The target is the UPF0102 protein ET996_03845 from Actinomycetes.

Target sequence: MCARRWQMTHGVSDRRETGVSGEDIAAVHLARRGWLIVARNWRCRSGEIDIIARDPDGVLVVVEVKTRRGLGFGDPLESLTYAKVRRLKGLAMEWVRSQEDAVGPVRLDAIGVLLDADAAPRLRHVRNLEQP

Starting minibinder: SFVEVVMAELEKDENPTEEEERDFLERVLNMLIVDYLQRNGANLTAKEVAKMFKEFKKEAEKYGNDELAEMIDEQYDKVMAQ

In silico complex, binder last:
Amino acid sequence: MCARRWQMTHGVSDRRETGVSGEDIAAVHLARRGWLIVARNWRCRSGEIDIIARDPDGVLVVVEVKTRRGLGFGDPLESLTYAKVRRLKGLAMEWVRSQEDAVGPVRLDAIGVLLDADAAPRLRHVRNLEQP
Amino acid sequence: SFVEVVMAELEKDENPTEEEERDFLERVLNMLIVDYLQRNGANLTAKEVAKMFKEFKKEAEKYGNDELAEMIDEQYDKVMAQ
């Protein structure tokens, strides 16, 4: 019975008022450069993929987005370990298996977004995480 | 807000062609449609589509971007003609 509908946006959605989403920045950045977003926040039992898109050449790409805000000087993508890339590959394969038709090869990319209250966001796009 | 992100990206190029701006905004609007379908399944009603486009258009108008507001209307007409 409880009247829980009233808390859904006031207590939980303050992120819209206090900051800009790094994932939104990444998605719009890609769209500006001719990418077509296929899905965002795709979920399966094993986890979540932040962005699935086709690059301007039509290549299907799974994109992991890492955001850092404030005084941190490190690269947001330094947290992207070999184990995390392997996990992302597994999620990409889950998505491929969920597609009715063969989708061709899938590339793994990462985008780091550094948010600074006093400057434009800074973005770094690393292509093909599986490249030795 | 999402509209702020879109406008900031447009401002990075001082002299975009009208075609480049239109293509970018079409991709942005298609992204919003994909996200909505993913959240709500395949049963997207005409009222839900109209509401989504109306809210995005209102945000564009708040930023004074009449060109974006017109392109949102164009995409809405395109979607509803299907």

Every structure and every change in binding described here is a computed prediction, not a measurement.

Would E4N/R27S in the starting binder be considered an affinity-maturing change?

Result: No, predicted affinity erodes sharply, and the starting design remains the current lead. In binder helix 2, R27 hydrogen-bonds to the backbone of target A31 and lies against target G34. The short serine only packs on A31, and the pose shifts. In helix 1, N4 gives up a faint touch on target V20. Losing arginine's reach is the likelier cause, though the replacements come together.

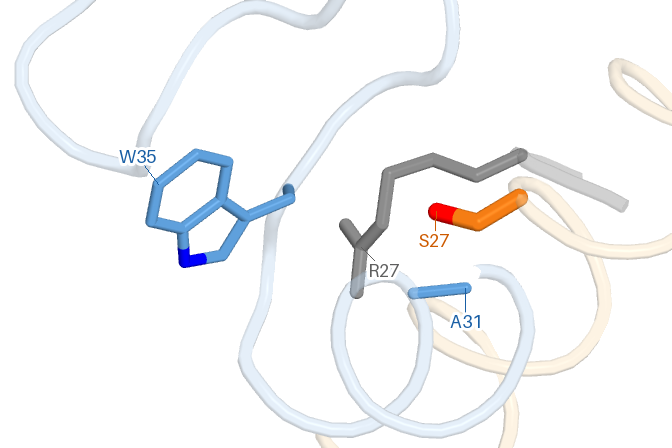
R27S near target A31 and W35, with the old binder overlaid on the new pose; the old side chain is gray, the new one orange and target residues blue. These views use one predicted model apiece and draw its polar contacts as dashes; only those that persist from model to model count as bonds in the text.

Does V5M/E20K strengthen or weaken the complex with the target?

Result: It weakens the modelled complex and is dropped. Methionine in helix 1 adds target V20 and D24 to valine's contacts with I25 and V28, but binder F2 leaves target D24 and binder V6 leaves target V28, perhaps crowded out. E20K removes a negative charge near target R32, and binder D13 loses its salt bridge there.

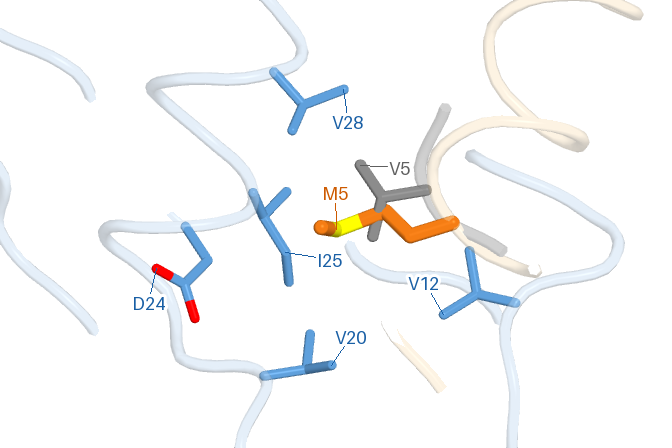
V5M with target V12, V20, D24, I25 and V28.

Is complex formation favoured or disfavoured by F24L/V28L?

Result: Strongly disfavoured in the prediction, so the current lead stands. The F24 ring in helix 2 covers target V28, A31 and R32, whereas leucine reaches only R32 and the pose moves. Binder position 28 just grazes target A31 either way, which points to the missing ring.

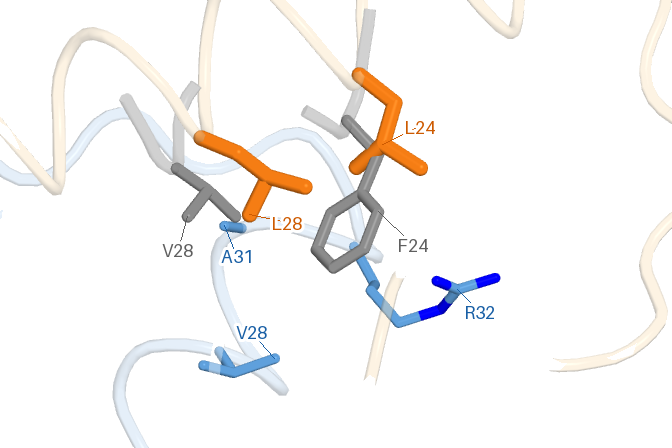
F24L/V28L with target V28, A31 and R32.

Does M31I/A42P weaken or strengthen binding to the target?

Result: It strengthens predicted binding, and this variant becomes the current lead. Isoleucine in helix 2 keeps methionine's contacts with target A27 and I37 and trades R40 for V28. A branched, less flexible side chain may suit this hydrophobic patch. Loop position 42 has no lasting target contact, but proline could stiffen the binder, so the credit cannot be divided.

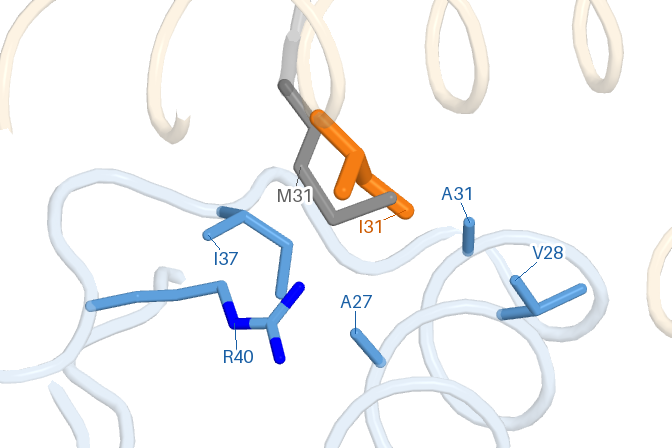
M31I with target A27, V28, A31, I37 and R40.

Would P16I/N30Q count as an affinity-maturing change?

Result: Yes, computed affinity matures, and both replacements join the current lead. In the loop after helix 1, proline only brushes target R32, while isoleucine packs against it, plausibly along arginine's hydrocarbon stem. Q30, like N30, rests on target L36 and hydrogen-bonds to the backbone of I37. The pose shifts and binder I31 leaves target V28. The new loop contact is a possible source of the gain.

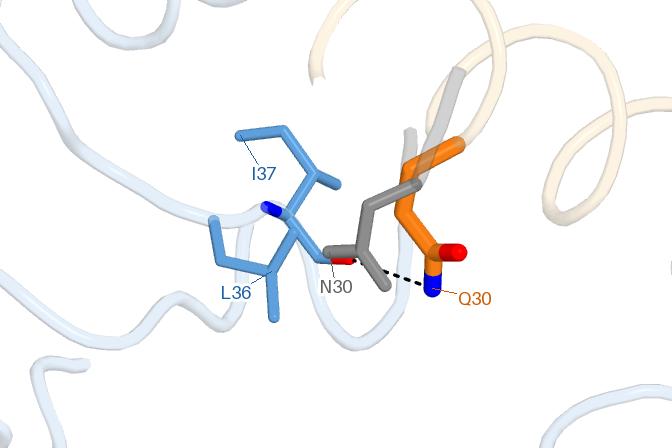
N30Q with target L36 and I37.

Does F24L/R39K strengthen or weaken the complex?

Result: The model has it weaker, and it is set aside. Leucine holds target A31 and R32 this time but again misses V28. As the pose adjusts, binder E9 moves its salt bridge from target R33 to R32. K39 loses only marginal contacts with target H10 and V12, so the smaller residue at 24 is again the main suspect.

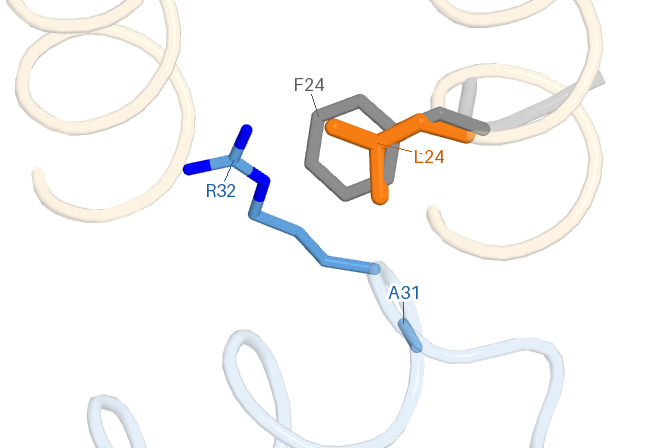
F24L with target A31 and R32, the old binder overlaid on the new pose.

Is complex formation favoured or disfavoured by E9D/F24M?

Result: Heavily disfavoured, as modelled, and neither replacement is kept. The shorter D9 in helix 1 pairs with target R32 instead of R33. Methionine touches the same target residues as F24, but lacks its rigid, flat face. In the altered pose, binder I16 leaves target R32, binder I31 leaves target A27, and binder Q30 loses its hydrogen bond. Either replacement could be responsible.

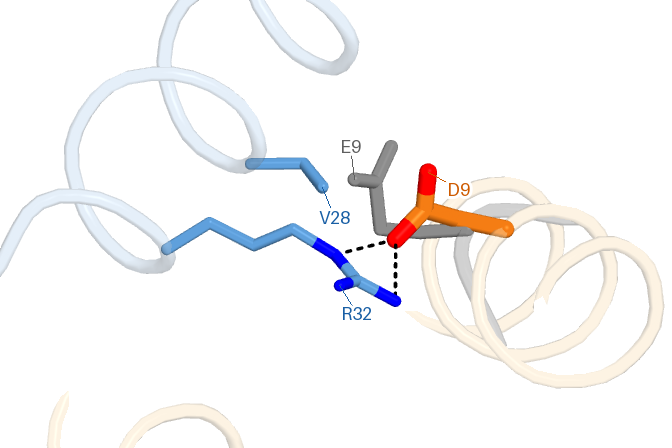
E9D with target V28 and R32, the old binder overlaid on the new pose.

Does F2N weaken or strengthen binding?

Result: Predicted binding weakens greatly, and the current lead stays. F2, at the start of helix 1, packs against target D24 and V28. With a small polar asparagine there, no reliable bound arrangement emerges, suggesting that the ring anchors this end of the helix.

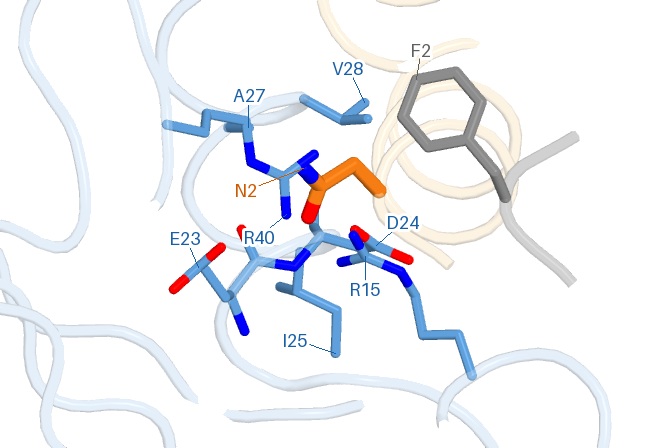
F2N overlaid on the earlier pose, with target residues including D24, A27 and V28.

Would F24E be considered an affinity-maturing change?

Result: No, expected affinity drops steeply, and the variant is discarded. It cannot be placed on the target with confidence. Although target R32 offers a positive charge, the surface F24 covers also includes V28 and A31, where burying a carboxylate is probably costly.

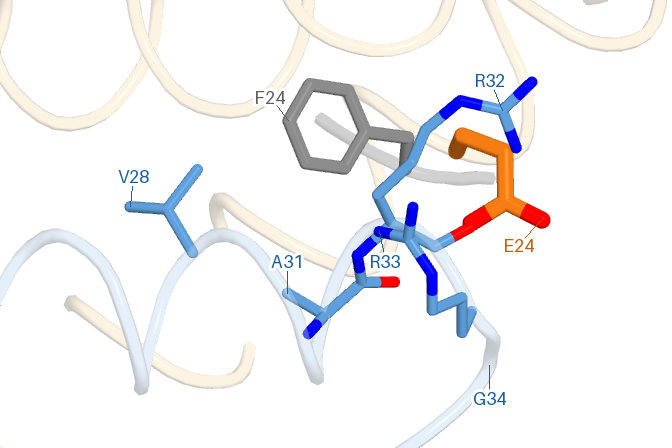
F24E overlaid on the earlier pose, with target V28, A31, R32, R33 and G34.

Does Q75R strengthen or weaken the complex?

Result: It strengthens the predicted complex and is carried into the current lead. Position 75 lies in helix 4, with no steady target contact before or after. The pose shifts, and binder Q30 even loses its hydrogen bond to target I37. The contacts do not explain this gain.

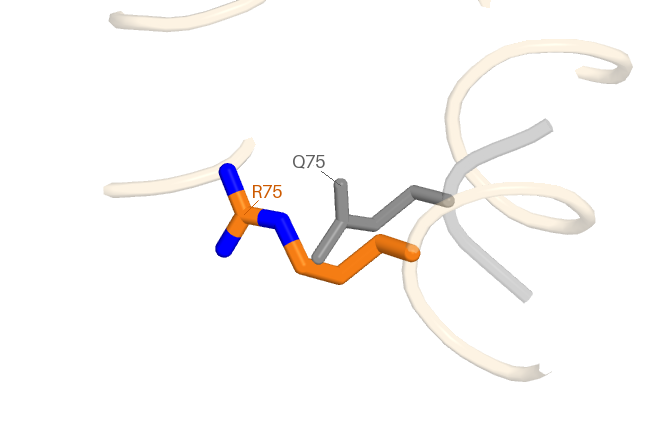
Q75R, with no target residue near enough to draw.

Is complex formation favoured or disfavoured by F2R/E11H?

Result: Strongly disfavoured by the calculation, leaving the current lead in place. Arginine gives up the ring's packing on target D24 and V28 and, in a changed pose, sits near the like charge of target R40. H11 gains contacts with target G11 and R32, but these apparently cannot compensate. The loss fits the result for F2N.

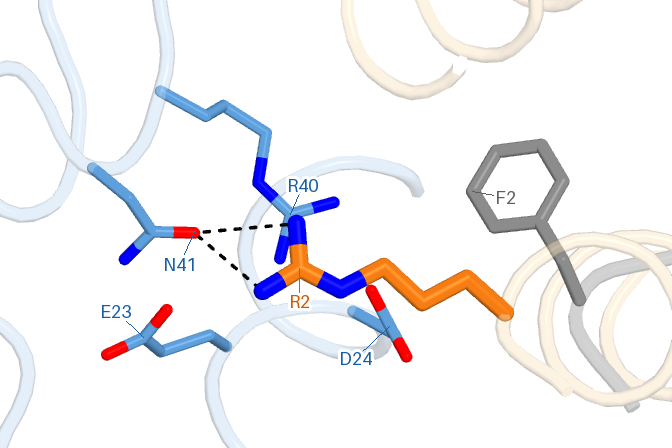
F2R with target E23, D24, R40 and N41, the old binder overlaid on the new pose.

Does I16V/Q30F weaken or strengthen binding?

Result: It weakens modelled binding considerably and is not adopted. Valine, one carbon shorter, hardly reaches target R32. F30 abandons glutamine's packing on target L36 and only skims I37, while binder V34 loses target V38. The ring may fit poorly against this strand, but both positions lose contact.

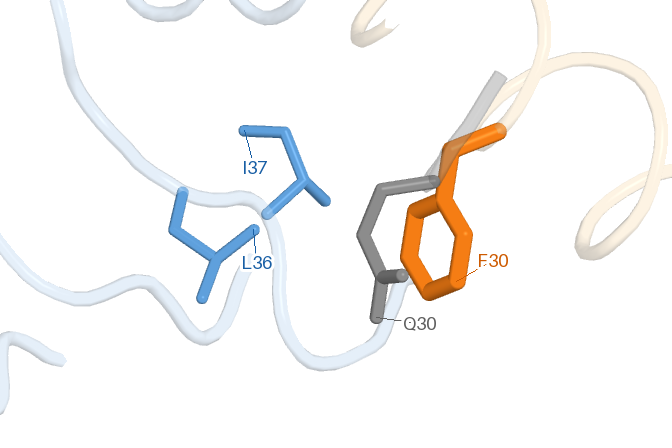
Q30F with target L36 and I37.

Would K12I count as an affinity-maturing change?

Result: No, predicted affinity stays about flat, and K12 is retained. Neither side chain at this helix 1 position engages the target steadily, so the added hydrophobic surface seems to have nothing to bury against.

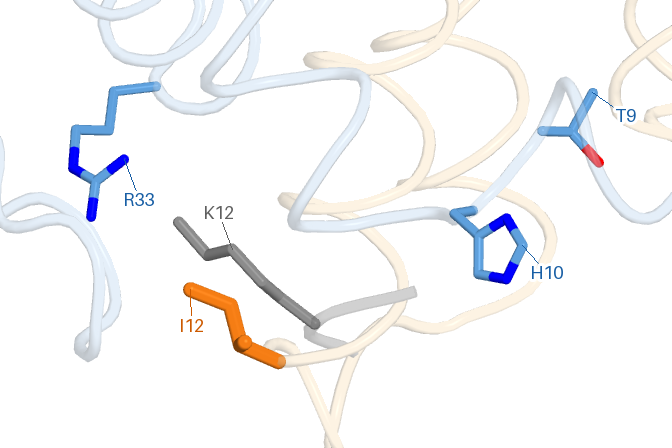
K12I with target T9, H10 and R33.

Does E4D/I16P strengthen or weaken the complex?

Result: It weakens the computed complex, so the current lead holds. Restoring proline removes the packing on target R32, while D4 loses only a glancing contact with target V20. This supports a role for I16 without isolating it.

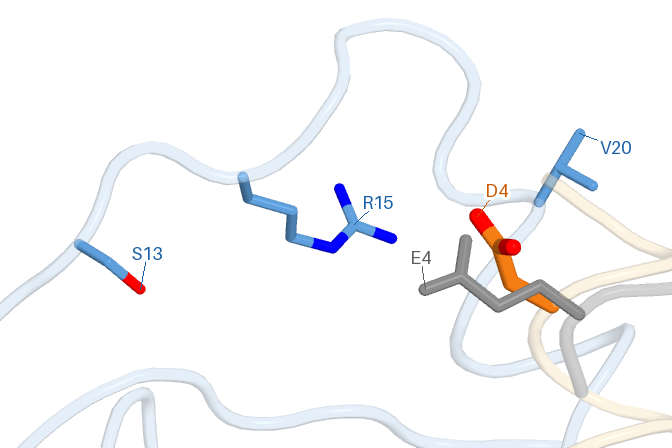
E4D with target S13, R15 and V20.

Is complex formation favoured or disfavoured by S1A?

Result: Neither; predicted formation is essentially unaffected, and serine stays. A backbone-to-backbone hydrogen bond with target G19 gives way to light contacts with T18, G19 and V20. That bond at the binder's tip appears dispensable.

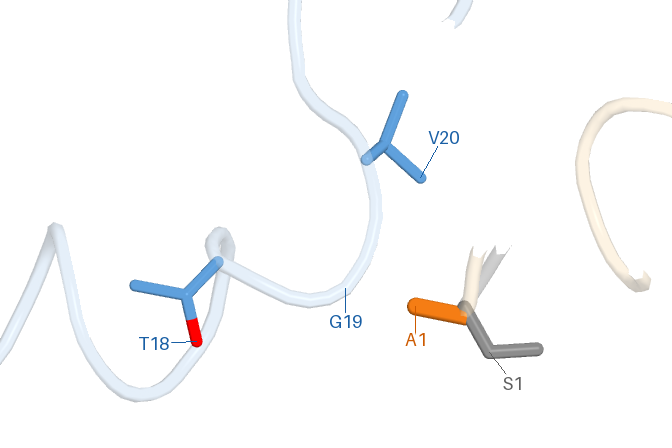
S1A with target T18, G19 and V20.

Does E4S weaken or strengthen binding?

Result: Neither; modelled binding is steady, and E4 remains. Losing the faint contact with target V20 costs little. This hints that R27S and I16P drive the losses in the paired variants at position 4, although asparagine and aspartate are untested alone.

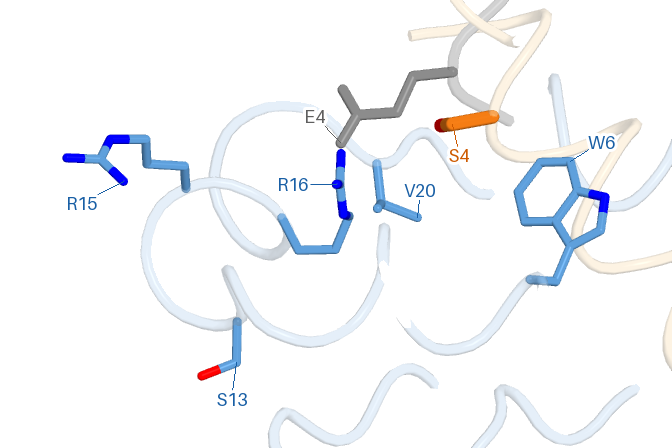
E4S with target W6, S13, R15, R16 and V20.

Would E11K/E70K be considered an affinity-maturing change?

Result: No, computed affinity hardly moves, and the current lead is unchanged. These positions, in helices 1 and 4, make no stable target contact with either charge, which probably explains the tolerance. Adding positive charge away from the interface is evidently no general recipe.

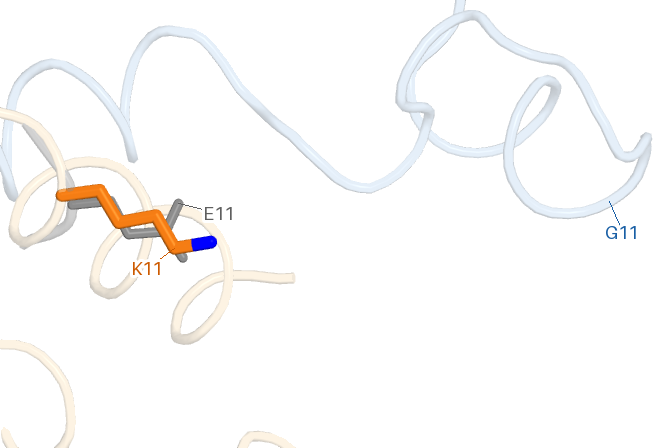
E11K with target G11.

Does I16D strengthen or weaken the complex?

Result: It greatly weakens the predicted complex and is rejected. Aspartate loses the packing on target R32 and forms no salt bridge in exchange. The pose shifts, binder V5 leaves target V28, and binder E9 loses its hold on target R32 and R33. This single replacement suggests that position 16 needs hydrophobic reach more than an opposite charge.

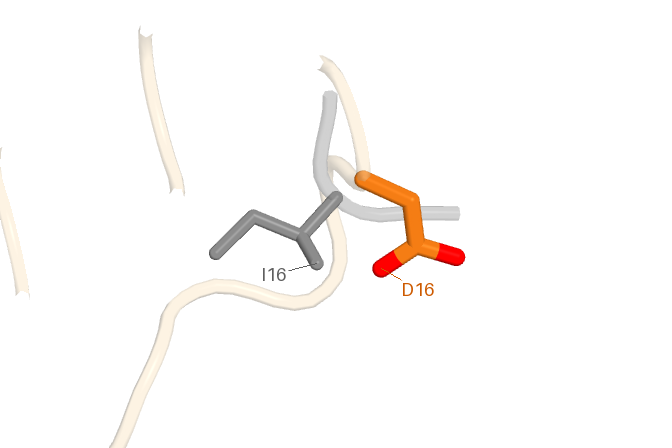
I16D with the old binder overlaid on the new pose and no target residue near enough to draw.

The best design carries P16I/N30Q/M31I/A42P/Q75R. It is predicted to bind far better than the start, with a confidently modelled interface.

Final sequence: SFVEVVMAELEKDENITEEEERDFLERVLQILIVDYLQRNGPNLTAKEVAKMFKEFKKEAEKYGNDELAEMIDERYDKVMAQ

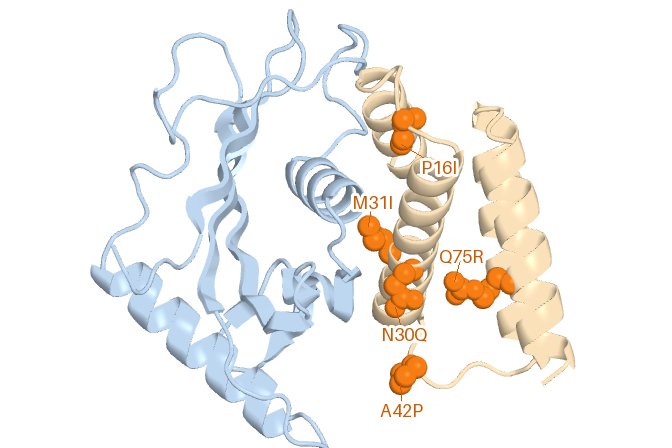
The final complex, with the target pale blue, the binder pale orange and side chains that differ from the start as orange spheres.

The predictions favour a binder that covers the target helix from D24 to R33 with well-fitted hydrophobic side chains. Phenylalanines at binder positions 2 and 24 flank target V28, supported by V5 and V6, and isoleucine at 16 packs on target R32. Binder E9 and D13 pair with target R33 and R32, while the long R27 reaches the backbone of target A31. Along the neighbouring target strand, binder Q30 rests on L36 and binder I31 on I37, though each arrives with a second replacement. R75 helps for reasons the contacts do not reveal.

The clearest things to avoid are asparagine at binder position 2 and acidic residues at 16 or 24. Paired variants also argue against any other loss of the two rings, shorter side chains at 9, 16 or 27, and more bulk at 5 or 30. Changes at 1, 4, 11, 12 and 70 can be tolerated, but none of those tried brings a predicted gain.